The binder in this exercise, an antibody Fv, covers a strand, a nearby helix and the adjoining loops of a glycosyltransferase 2-like domain-containing protein from Acinetobacter baumannii. All structures and binding effects described here are computed, and none has been measured.

Target sequence: MFSVLSSIYHKEQPEHFNTCMESIWDNQTLKPTEIVLIEDGPLTPELDQVIAQWQKKLGNVLRVTKLEKNVGTGKAKNIGLQECNYDIVSIVDTDDIYVPERFENRLNFYNKILKFLLLEDKFLNLLRILEIR

Starting design: VH: EVQLVESGGGLVQPGGSLRLSCAASGFTDSGRNSHWVRQAPGKGLEWVASIRPRLGVSSYADSVKGRFTISADTSKNTAYLQMNSLRAEDTAVYYCARKLDPEDAPLDVLRAFAYWGQGTLVTVSS VL: DIQMTQSPSSLSASVGDRVTITCRASQSINNYLAWYQQKPGKAPKLLIYSASNLQSGVPSRFSGSRSGTDFTLTISSLQPEDFATYYCQQDSIVPRTFGQGTKVEIK

Folding the sequences together gives this model.
């Protein structure tokens, strides 16, 4: 079980966001347990509409948290980490497109390392970092 | 059986410091995020701070940023709130709170505080 | 911060009455709203999550509903143990905010 985390702000293009969402959900061989999206300040009406369409499609899987003003991608993602329900978090950018096997391959790699290092709780916490490269 | 127990409250002068503790028991995951919520006498509830120990992130209400520090000791399943530069408006009962375990609950209940301690009173007065 | 306005601020009712408490959000919060009960000297207790879902162990006389940014907690038949202050809480916009509370008194 894992979370996907992203942030979005008003300059994002609705088409890019839509294509990103398709790549992290529809096209994935392994779907995320939840997608946490941080609205980093007020968005455009067009972005609001696209986000609402995805919320209707995904239901509780797409979890949106709003910030009243733009604080920047680093702070927005830190706030988003607090909102994730799972310790395994994949951070994605809304202007990227992800290959269909991305989450399956990364989770398999994480689980192999985790099995190897089960004896060290503090070291295990370091291996739960947001993205294994 | 889940239980949260706060401690460390008391009377302190303005500018002083206190450290609150929240000891958790009955949780299977000692790395769960913890929250502090306060209630001034005769007033409503205000979120103060949250920590997610395994992800190494914490967050604070604007009213306490720079003065309060939340921390956790996962080996003791205990969260702490270090309160410095205390002011009269910090006078409140301080509750610790937690959410349900994500393995045991639907995602929509995980936005709410399912578990609360009984609170510890902090009084900031000359 | 988003304002959560509860009404009424207090009410008195008899055992068996239907009691309705409202909470209005100043912005859209989807269904990301919880209701808590707090008795004097006690911690809050979660009653309703996601606007309308009853928390485990909460009596079925409690219910929640949503119409746009207006949210309602209903107690269908008030019992003596229901005198308390009730708080709504939104979880859509950071920081999380609570309503000011509604005190329910039993006659």
């Amino acid at each position: 079980m894992f979370s996907v985390l992203s942030s979005i702000y008003h300059k994002e293009q609705p088409e890019h966001f839509n294509t990103c969402m398709e790549s992290i959900w529809d096209n994935q061989t392994l779907k995320p347990t939840e997608i946490v999206l941080i609205e980093d300040g007020p968005l455009t009406p067009e972005l609001d509409q696209v986000i609402a369409q995805w919320q209707k499609k995904l239901g509780n899987v797409l979890r949106v948290t709003k910030l009243e003003k733009n604080v920047g991608t680093g702070k927005a993602k830190n706030i988003g980490l607090q909102e994730c329900n799972y310790d395994i978090v994949s951070i994605v950018d809304t202007d990227d497109i992800y290959v269909p096997e991305r989450f399956e391959n990364r989770l398999n790699f994480y689980n192999k390392i985790l099995k190897f290092l089960l004896l060290e709780d503090k070291f295990l916490n370091l291996l739960r970092i947001l993205e294994i490269r | 059986e889940v239980q949260l127990v706060e401690s460390g409250g008391g009377l302190v002068q303005p500018g002083g410091s206190l450290r609150l503790s929240c000891a958790a028991s009955g949780f299977t995951d000692s790395g769960r995020n913890s929250h502090w919520v306060r209630q001034a006498p005769g007033k409503g509830l205000e979120w103060v701070a949250s920590i997610r120990p395994r992800l190494g992130v914490s967050s604070y209400a604007d009213s306490v940023k720079g003065r309060f520090t939340i921390s956790a000791d996962t080996s003791k399943n205990t969260a702490y709130l270090q309160m410095n530069s205390l002011r009269a408006e910090d006078t409140a009962v301080y509750y610790c709170a937690r959410k349900l375990d994500p393995e045991d609950a639907p995602l929509d209940v995980l936005r709410a505080f399912a578990y609360w301690g009984q609170g510890t009173l902090v009084t900031v007065s000359s | 911060d988003i304002q959560m306005t509860q009404s009424p601020s207090s009410l008195s009712a008899s055992v068996g009455d239907r009691v309705t408490i409202t909470c209005r959000a100043s912005q859209s919060i989807n269904n990301y709203l919880a209701w808590y009960q707090q008795k004097p000297g006690k911690a809050p207790k979660l009653l309703i999550y996601s606007a309308s879902n009853l928390q485990s162990g909460v009596p079925s006389r409690f219910s929640g509903s949503r119409s746009g940014t207006d949210f309602t907690l209903t107690i269908s038949s008030l019992q003596p143990e229901d005198f308390a202050t009730y708080y709504c809480q939104q979880d859509s916009i950071v920081p999380r905010t609570f309503g000011q509370g509604t005190k329910v008194e039993i006659k």

Numbering is sequential along each chain. Binder residues are marked heavy or light, and unmarked residues belong to the target. Each mutant is made from, and compared with, the best design so far.

Heavy Arg111 rests against Arg63 despite their like charges and hydrogen-bonds to the Val64 backbone, while light Asn30 grazes Gln55. Would you keep heavy p.Arg111Glu/light p.Asn30Tyr or drop it? Drop it; predicted binding suffers. The glutamate forms a salt bridge with Arg63, and the tyrosine hydrogen-bonds to Glu39 and meets Gln55, Val64 and Lys66. Losing the Val64 bond, along with packing on Leu81 and Asn85 elsewhere, may outweigh these gains.

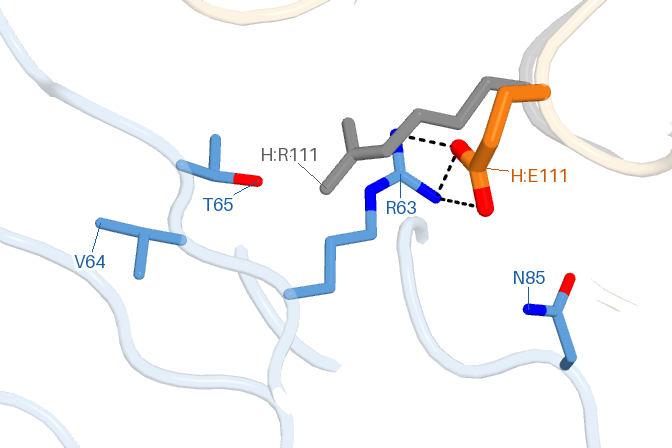
Heavy p.Arg111Glu near Arg63 and Val64, with the old side chain gray, the new one orange and target residues blue. The close-ups each come from a single predicted structure, whose polar contacts are dashed; some don't hold up in repeat predictions, and the text doesn't count them.

Heavy Asp108 lies against Asn60. What consequence does heavy p.Asp108Tyr have for binding? It is predicted to weaken. The ring finds no partner beyond Asn60, and heavy Pro102 leaves Asn85, so the added bulk may disturb the loop.

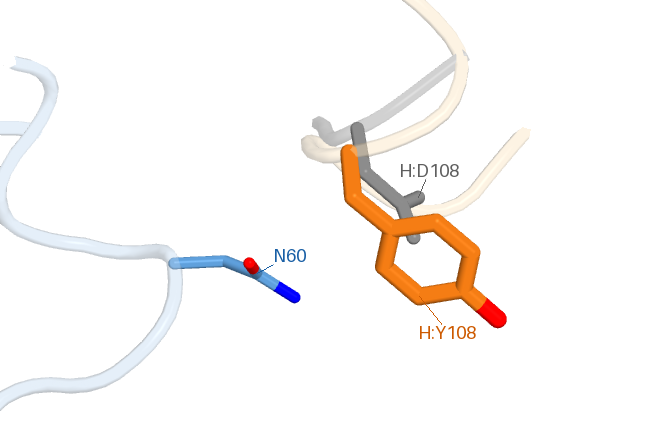
Heavy p.Asp108Tyr beside Asn60.

Heavy Ser50 only brushes Gln82. Does heavy p.Ser50Gln help or hurt? It hurts, by prediction. The longer side chain engages Gln82 no better. The light chain gains contacts from Arg63 to Thr65 while the heavy chain loses some with Val64, Leu81 and Asn85, suggesting an unfavorable shift in fit.

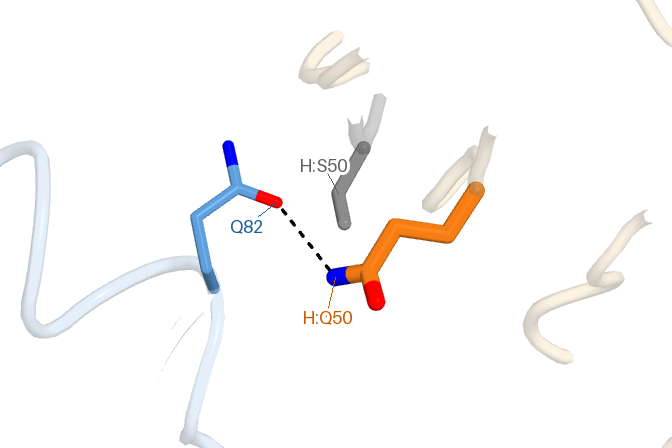
Heavy p.Ser50Gln beside Gln82.

Heavy Leu107 sits against Asn60 and Tyr86, and its backbone hydrogen-bonds to Arg63. Could you advise whether heavy p.Leu107Ile weakens or strengthens the grip? It weakens the modelled grip. Isoleucine touches Glu34, Asn60 and Arg63 but gives up Tyr86 and the hydrogen bond, and heavy Arg111 releases Val64. Leucine's shape probably suits this spot better.

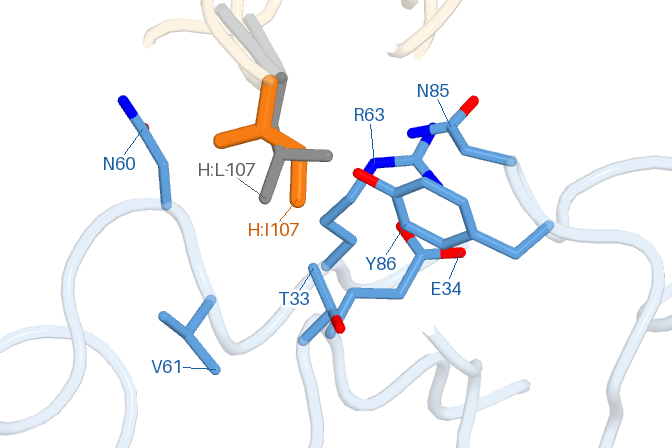
Heavy p.Leu107Ile among Glu34, Asn60, Arg63 and Tyr86.

Heavy Arg52 forms a salt bridge with Asp87 and hydrogen-bonds to the backbones of Cys84 and Tyr86. Light Val94 pairs backbones with Lys66 and touches Leu67. Is heavy p.Arg52Gln/light p.Val94Tyr one to keep? No; predicted binding suffers badly, and no reliable complex emerges. Glutamine lacks arginine's charge and reach, though the bulky tyrosine may also be responsible.

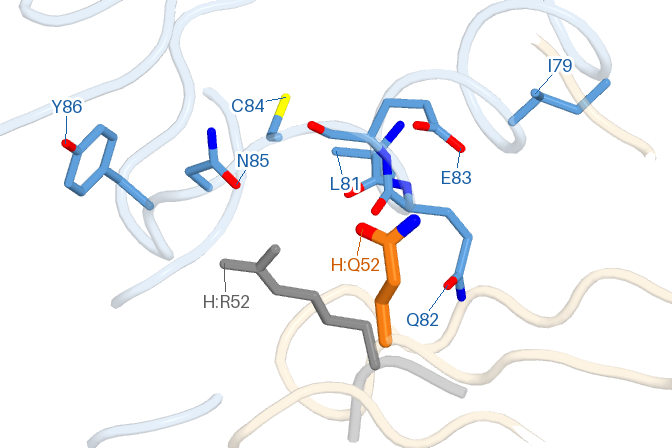
Heavy p.Arg52Gln, overlaid on the earlier pose, near Cys84 and Tyr86.

Heavy Asp29 lies near the similarly charged Asp87, heavy Arg52 holds Asp87 and the loop before it, and heavy Arg111 contacts Arg63 and Val64. What does heavy p.Asp29Asn/p.Arg52Glu/p.Arg111Ile do to binding? Computed binding becomes much weaker, with no trustworthy placement on the target. Glutamate facing Asp87 would plausibly turn attraction into repulsion, but the three effects cannot be separated.

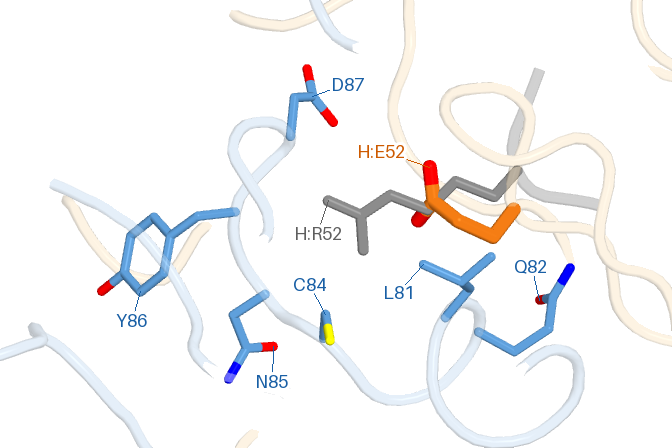
Heavy p.Arg52Glu, overlaid on the earlier pose, near Cys84, Tyr86 and Asp87.

Light Asp91 sits close to another acid, Glu83, and light Ile93 leans on Lys66 and Glu68. Does light p.Asp91Asn/p.Ile93Leu help or hurt? It greatly hurts predicted binding. The asparagine has no lasting contact, and the leucine keeps only Lys66. These modest changes do not explain so large a loss.

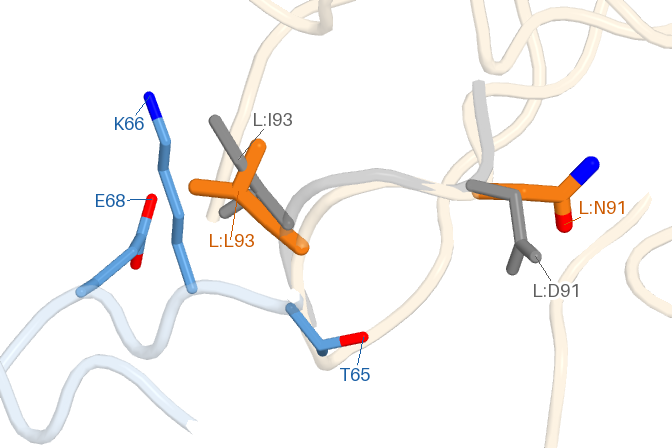
Light p.Asp91Asn/p.Ile93Leu near Thr65, Lys66 and Glu68.

Light Tyr32 skims Gln55, Leu62, Arg63 and Val64. Would light p.Tyr32Arg loosen or tighten the grip? It is expected to loosen it. The arginine hydrogen-bonds to Thr65 and the Val64 backbone, but heavy Arg111 loses its own Val64 bond. An extra positive charge beside Arg63 probably adds a cost.

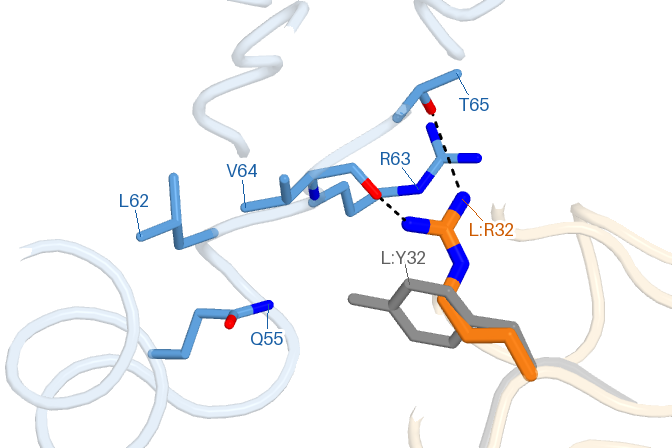
Light p.Tyr32Arg beside Arg63, Val64 and Thr65.

Heavy Arg52 bonds to Cys84, Tyr86 and Asp87, whereas heavy Ser58 scarcely reaches Gln82. Would you keep or drop heavy p.Arg52Tyr/p.Ser58Gly? Drop it; predicted binding falls sharply, and the complex cannot be modelled with confidence. Tyrosine cannot supply the salt bridge, and glycine may also make the loop more flexible.

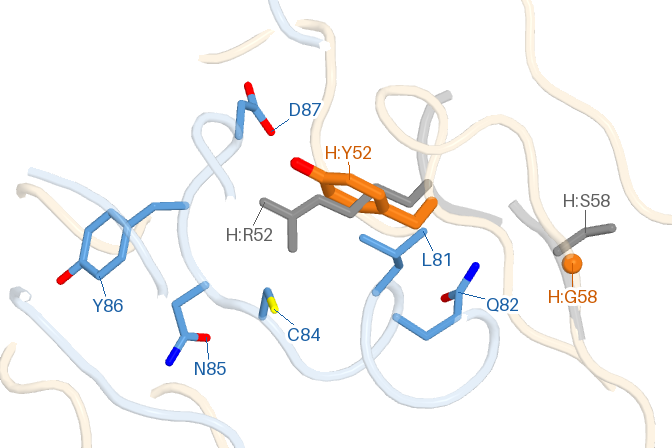
Heavy p.Arg52Tyr/p.Ser58Gly, overlaid on the earlier pose, near Gln82, Cys84, Tyr86 and Asp87.

Light Ser92 makes a backbone-to-backbone hydrogen bond with Lys66. How does light p.Ser92Asp affect binding? It becomes far weaker in the prediction. The bond survives and a salt bridge to Lys66 appears, though light Ile93 slips off Glu68. The contacts hardly account for the drop, but they show that a new charge pair guarantees nothing.

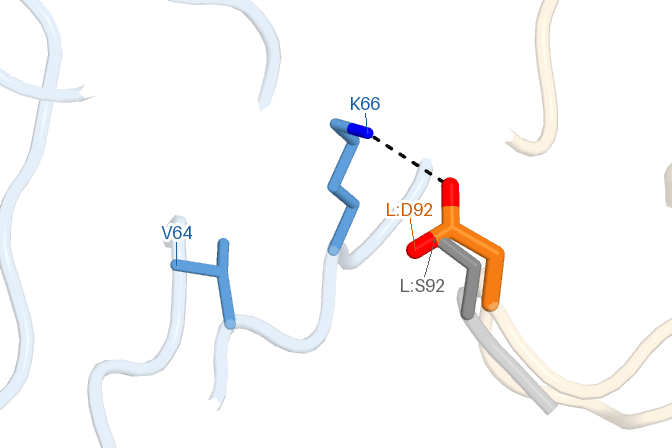
Light p.Ser92Asp near Val64 and Lys66.

Heavy Leu55 rests on Leu81 and Asp87, while heavy Gly31 and heavy Val109 have no stable contacts. Does heavy p.Gly31Ser/p.Leu55Phe/p.Val109Ala help or hurt? It helps predicted binding, and all three replacements are carried forward. Phenylalanine keeps both partners and adds Val89, the serine grazes Asp87, and the alanine stays out of contact. Heavy Val57 also gains Asn78, and heavy Ser59 bonds to Gln82. Fuller coverage of a hydrophobic patch is a plausible cause, although no replacement is tested alone.

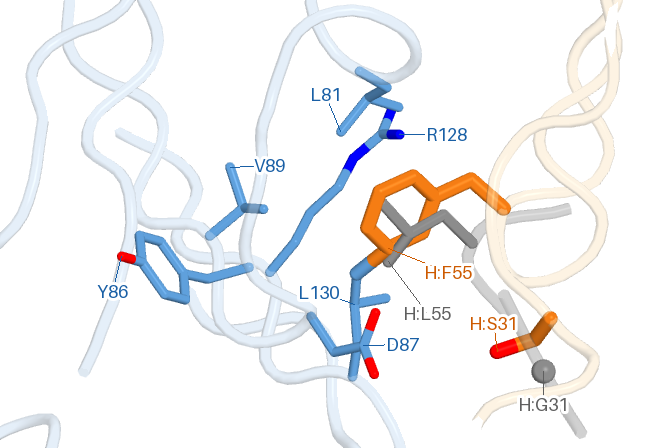
Heavy p.Gly31Ser/p.Leu55Phe near Leu81, Asp87 and Val89.

Heavy Phe55 now covers Leu81, Asp87 and Val89, heavy Leu107 touches Asn60 and Tyr86, and the backbone of light Ser28 bonds to Lys66. Can you say whether heavy p.Phe55Tyr/p.Leu107Phe/light p.Ser28Gly weakens or strengthens the grip? It weakens the computed grip greatly. The tyrosine adds Arg128, Ile129 and a hydrogen bond to the Asp87 backbone. However, the glycine loses the Lys66 bond, and heavy Phe107 abandons Tyr86 for Glu34, Val61 and Arg63. Isoleucine there loses Tyr86 too, so that contact may matter.

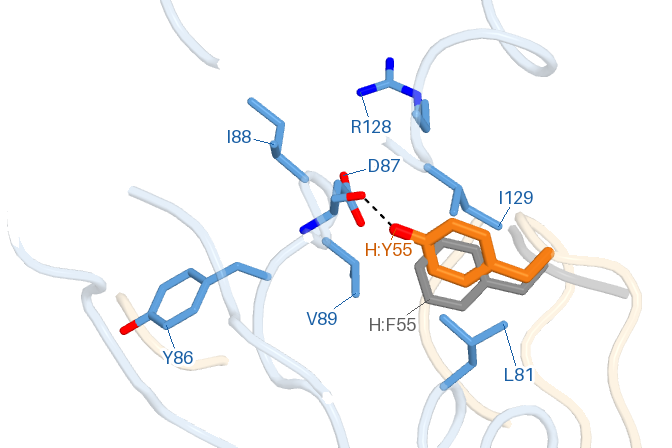
Heavy p.Phe55Tyr among Leu81, Asp87, Val89, Arg128 and Ile129.

Heavy Asn33 hydrogen-bonds to the Gln82 backbone in the best design so far. Should heavy p.Asn33Gln be kept or dropped? Keep it; predicted binding improves, and this mutant takes over. Glutamine retains that bond and adds one to the Gln82 side chain, probably because it is one carbon longer. Heavy Arg111 also trades its Val64 bond for a salt bridge with Glu34, while some contacts with Asn85 disappear.

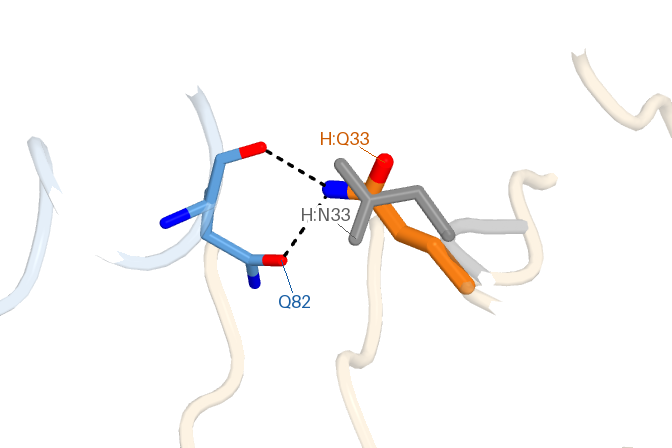
Heavy p.Asn33Gln beside Gln82.

Heavy Leu110 lies on Asn85, heavy Arg111 engages Glu34, Arg63 and the Glu83 backbone, and light Asn30 brushes Gln55. What consequence does heavy p.Leu110Asp/p.Arg111Ile/light p.Asn30Ser have? Predicted binding becomes much weaker, without a dependable pose. Isoleucine cannot make the arginine's polar contacts, and aspartate puts a charge where leucine packed. Either could be costly.

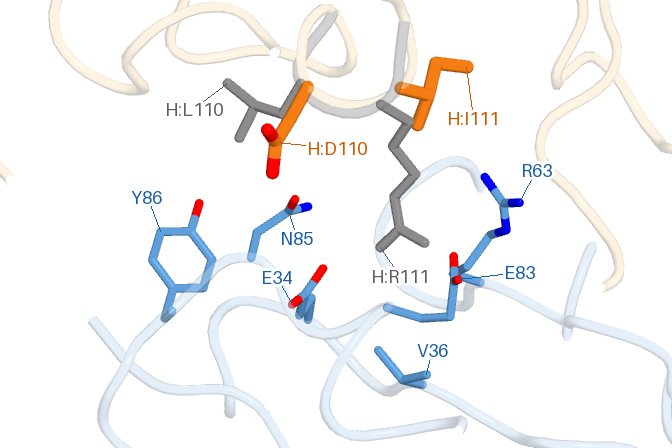
Heavy p.Leu110Asp/p.Arg111Ile, overlaid on the earlier pose, near Glu34, Arg63, Glu83 and Asn85.

Heavy Gln33 bonds twice to Gln82, and light Ser92 pairs with Lys66. Heavy Arg52 touches Gln82, bridges to Asp87 and bonds to the backbones of Leu81, Cys84 and Tyr86. Does heavy p.Gln33Leu/p.Arg52Leu/light p.Ser92Asp help or hurt? It hurts severely in the model, leaving no credible arrangement. Leucine side chains cannot hydrogen-bond, which likely undoes this network, and the aspartate is already unfavorable alone.

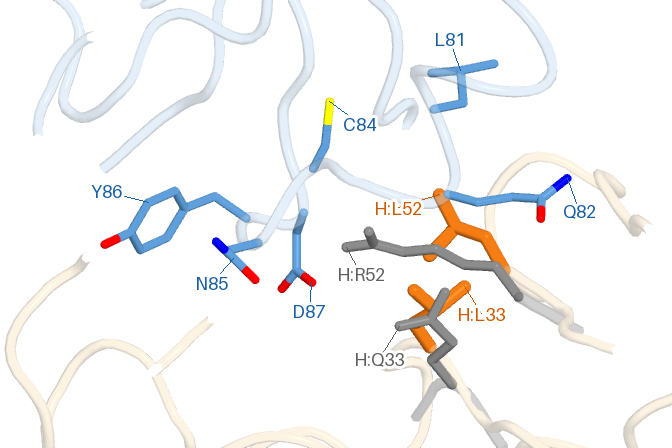
Heavy p.Gln33Leu/p.Arg52Leu near Gln82, Cys84, Tyr86 and Asp87.

Heavy Val57 contacts Asn78, Leu81 and Gln82, with a hydrogen bond from its backbone to Gln82, which heavy Lys99 just grazes. Would you expect heavy p.Val57Leu/p.Lys99His to weaken or strengthen the grip? It strengthens the predicted grip, and both replacements stay. Leucine keeps Asn78, Leu81 and the hydrogen bond, while histidine makes no steady contact. Heavy Arg111 leaves Glu34, settles against Glu83 and bonds to Asn85 and the Gln82 backbone. That rearrangement may explain the gain, but neither replacement can claim it alone.

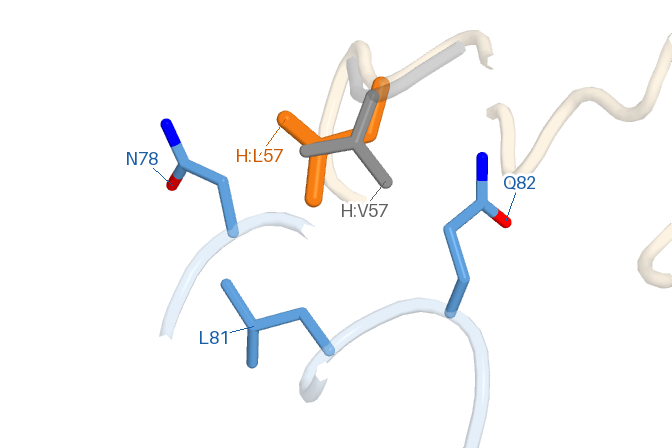
Heavy p.Val57Leu beside Asn78, Leu81 and Gln82.

This mutant is the overall best, with a confidently modelled interface and far better predicted binding than the start. It carries heavy p.Gly31Ser/p.Asn33Gln/p.Leu55Phe/p.Val57Leu/p.Lys99His/p.Val109Ala and an unchanged light chain.

Final design: VH: EVQLVESGGGLVQPGGSLRLSCAASGFTDSSRQSHWVRQAPGKGLEWVASIRPRFGLSSYADSVKGRFTISADTSKNTAYLQMNSLRAEDTAVYYCARHLDPEDAPLDALRAFAYWGQGTLVTVSS VL: DIQMTQSPSSLSASVGDRVTITCRASQSINNYLAWYQQKPGKAPKLLIYSASNLQSGVPSRFSGSRSGTDFTLTISSLQPEDFATYYCQQDSIVPRTFGQGTKVEIK

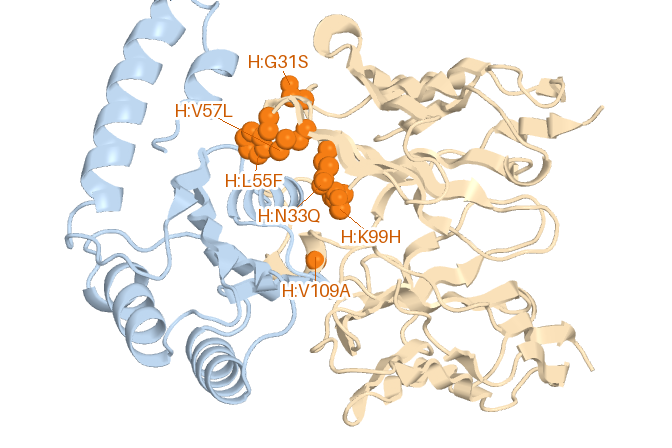
The whole final complex, with the target pale blue, the binder pale orange and side chains that differ from the start as orange spheres.

For this target, the predictions favor a polar network around Gln82 to Asp87. Heavy Arg52 supplies charge and backbone hydrogen bonds, heavy Arg54 also pairs with Asp87, and heavy Gln33 and heavy Ser59 bond to Gln82. Heavy Arg111 and light Arg96 pair with Glu83. Every mutant lacking heavy Arg52 or heavy Arg111 fares worse, although each carries other replacements too.

Beside that network, the predictions favor hydrophobic side chains: heavy Phe55 and heavy Leu57 over Leu81, and heavy Leu107 against Tyr86. Along the strand, they favor preserving light residues 91 to 94, where light Asp91 pairs with Arg63 and the backbone holds Lys66. They disfavor extra bulk at heavy 50 or heavy 108, arginine at light 32, and aspartate at light 92, despite the salt bridge it offers.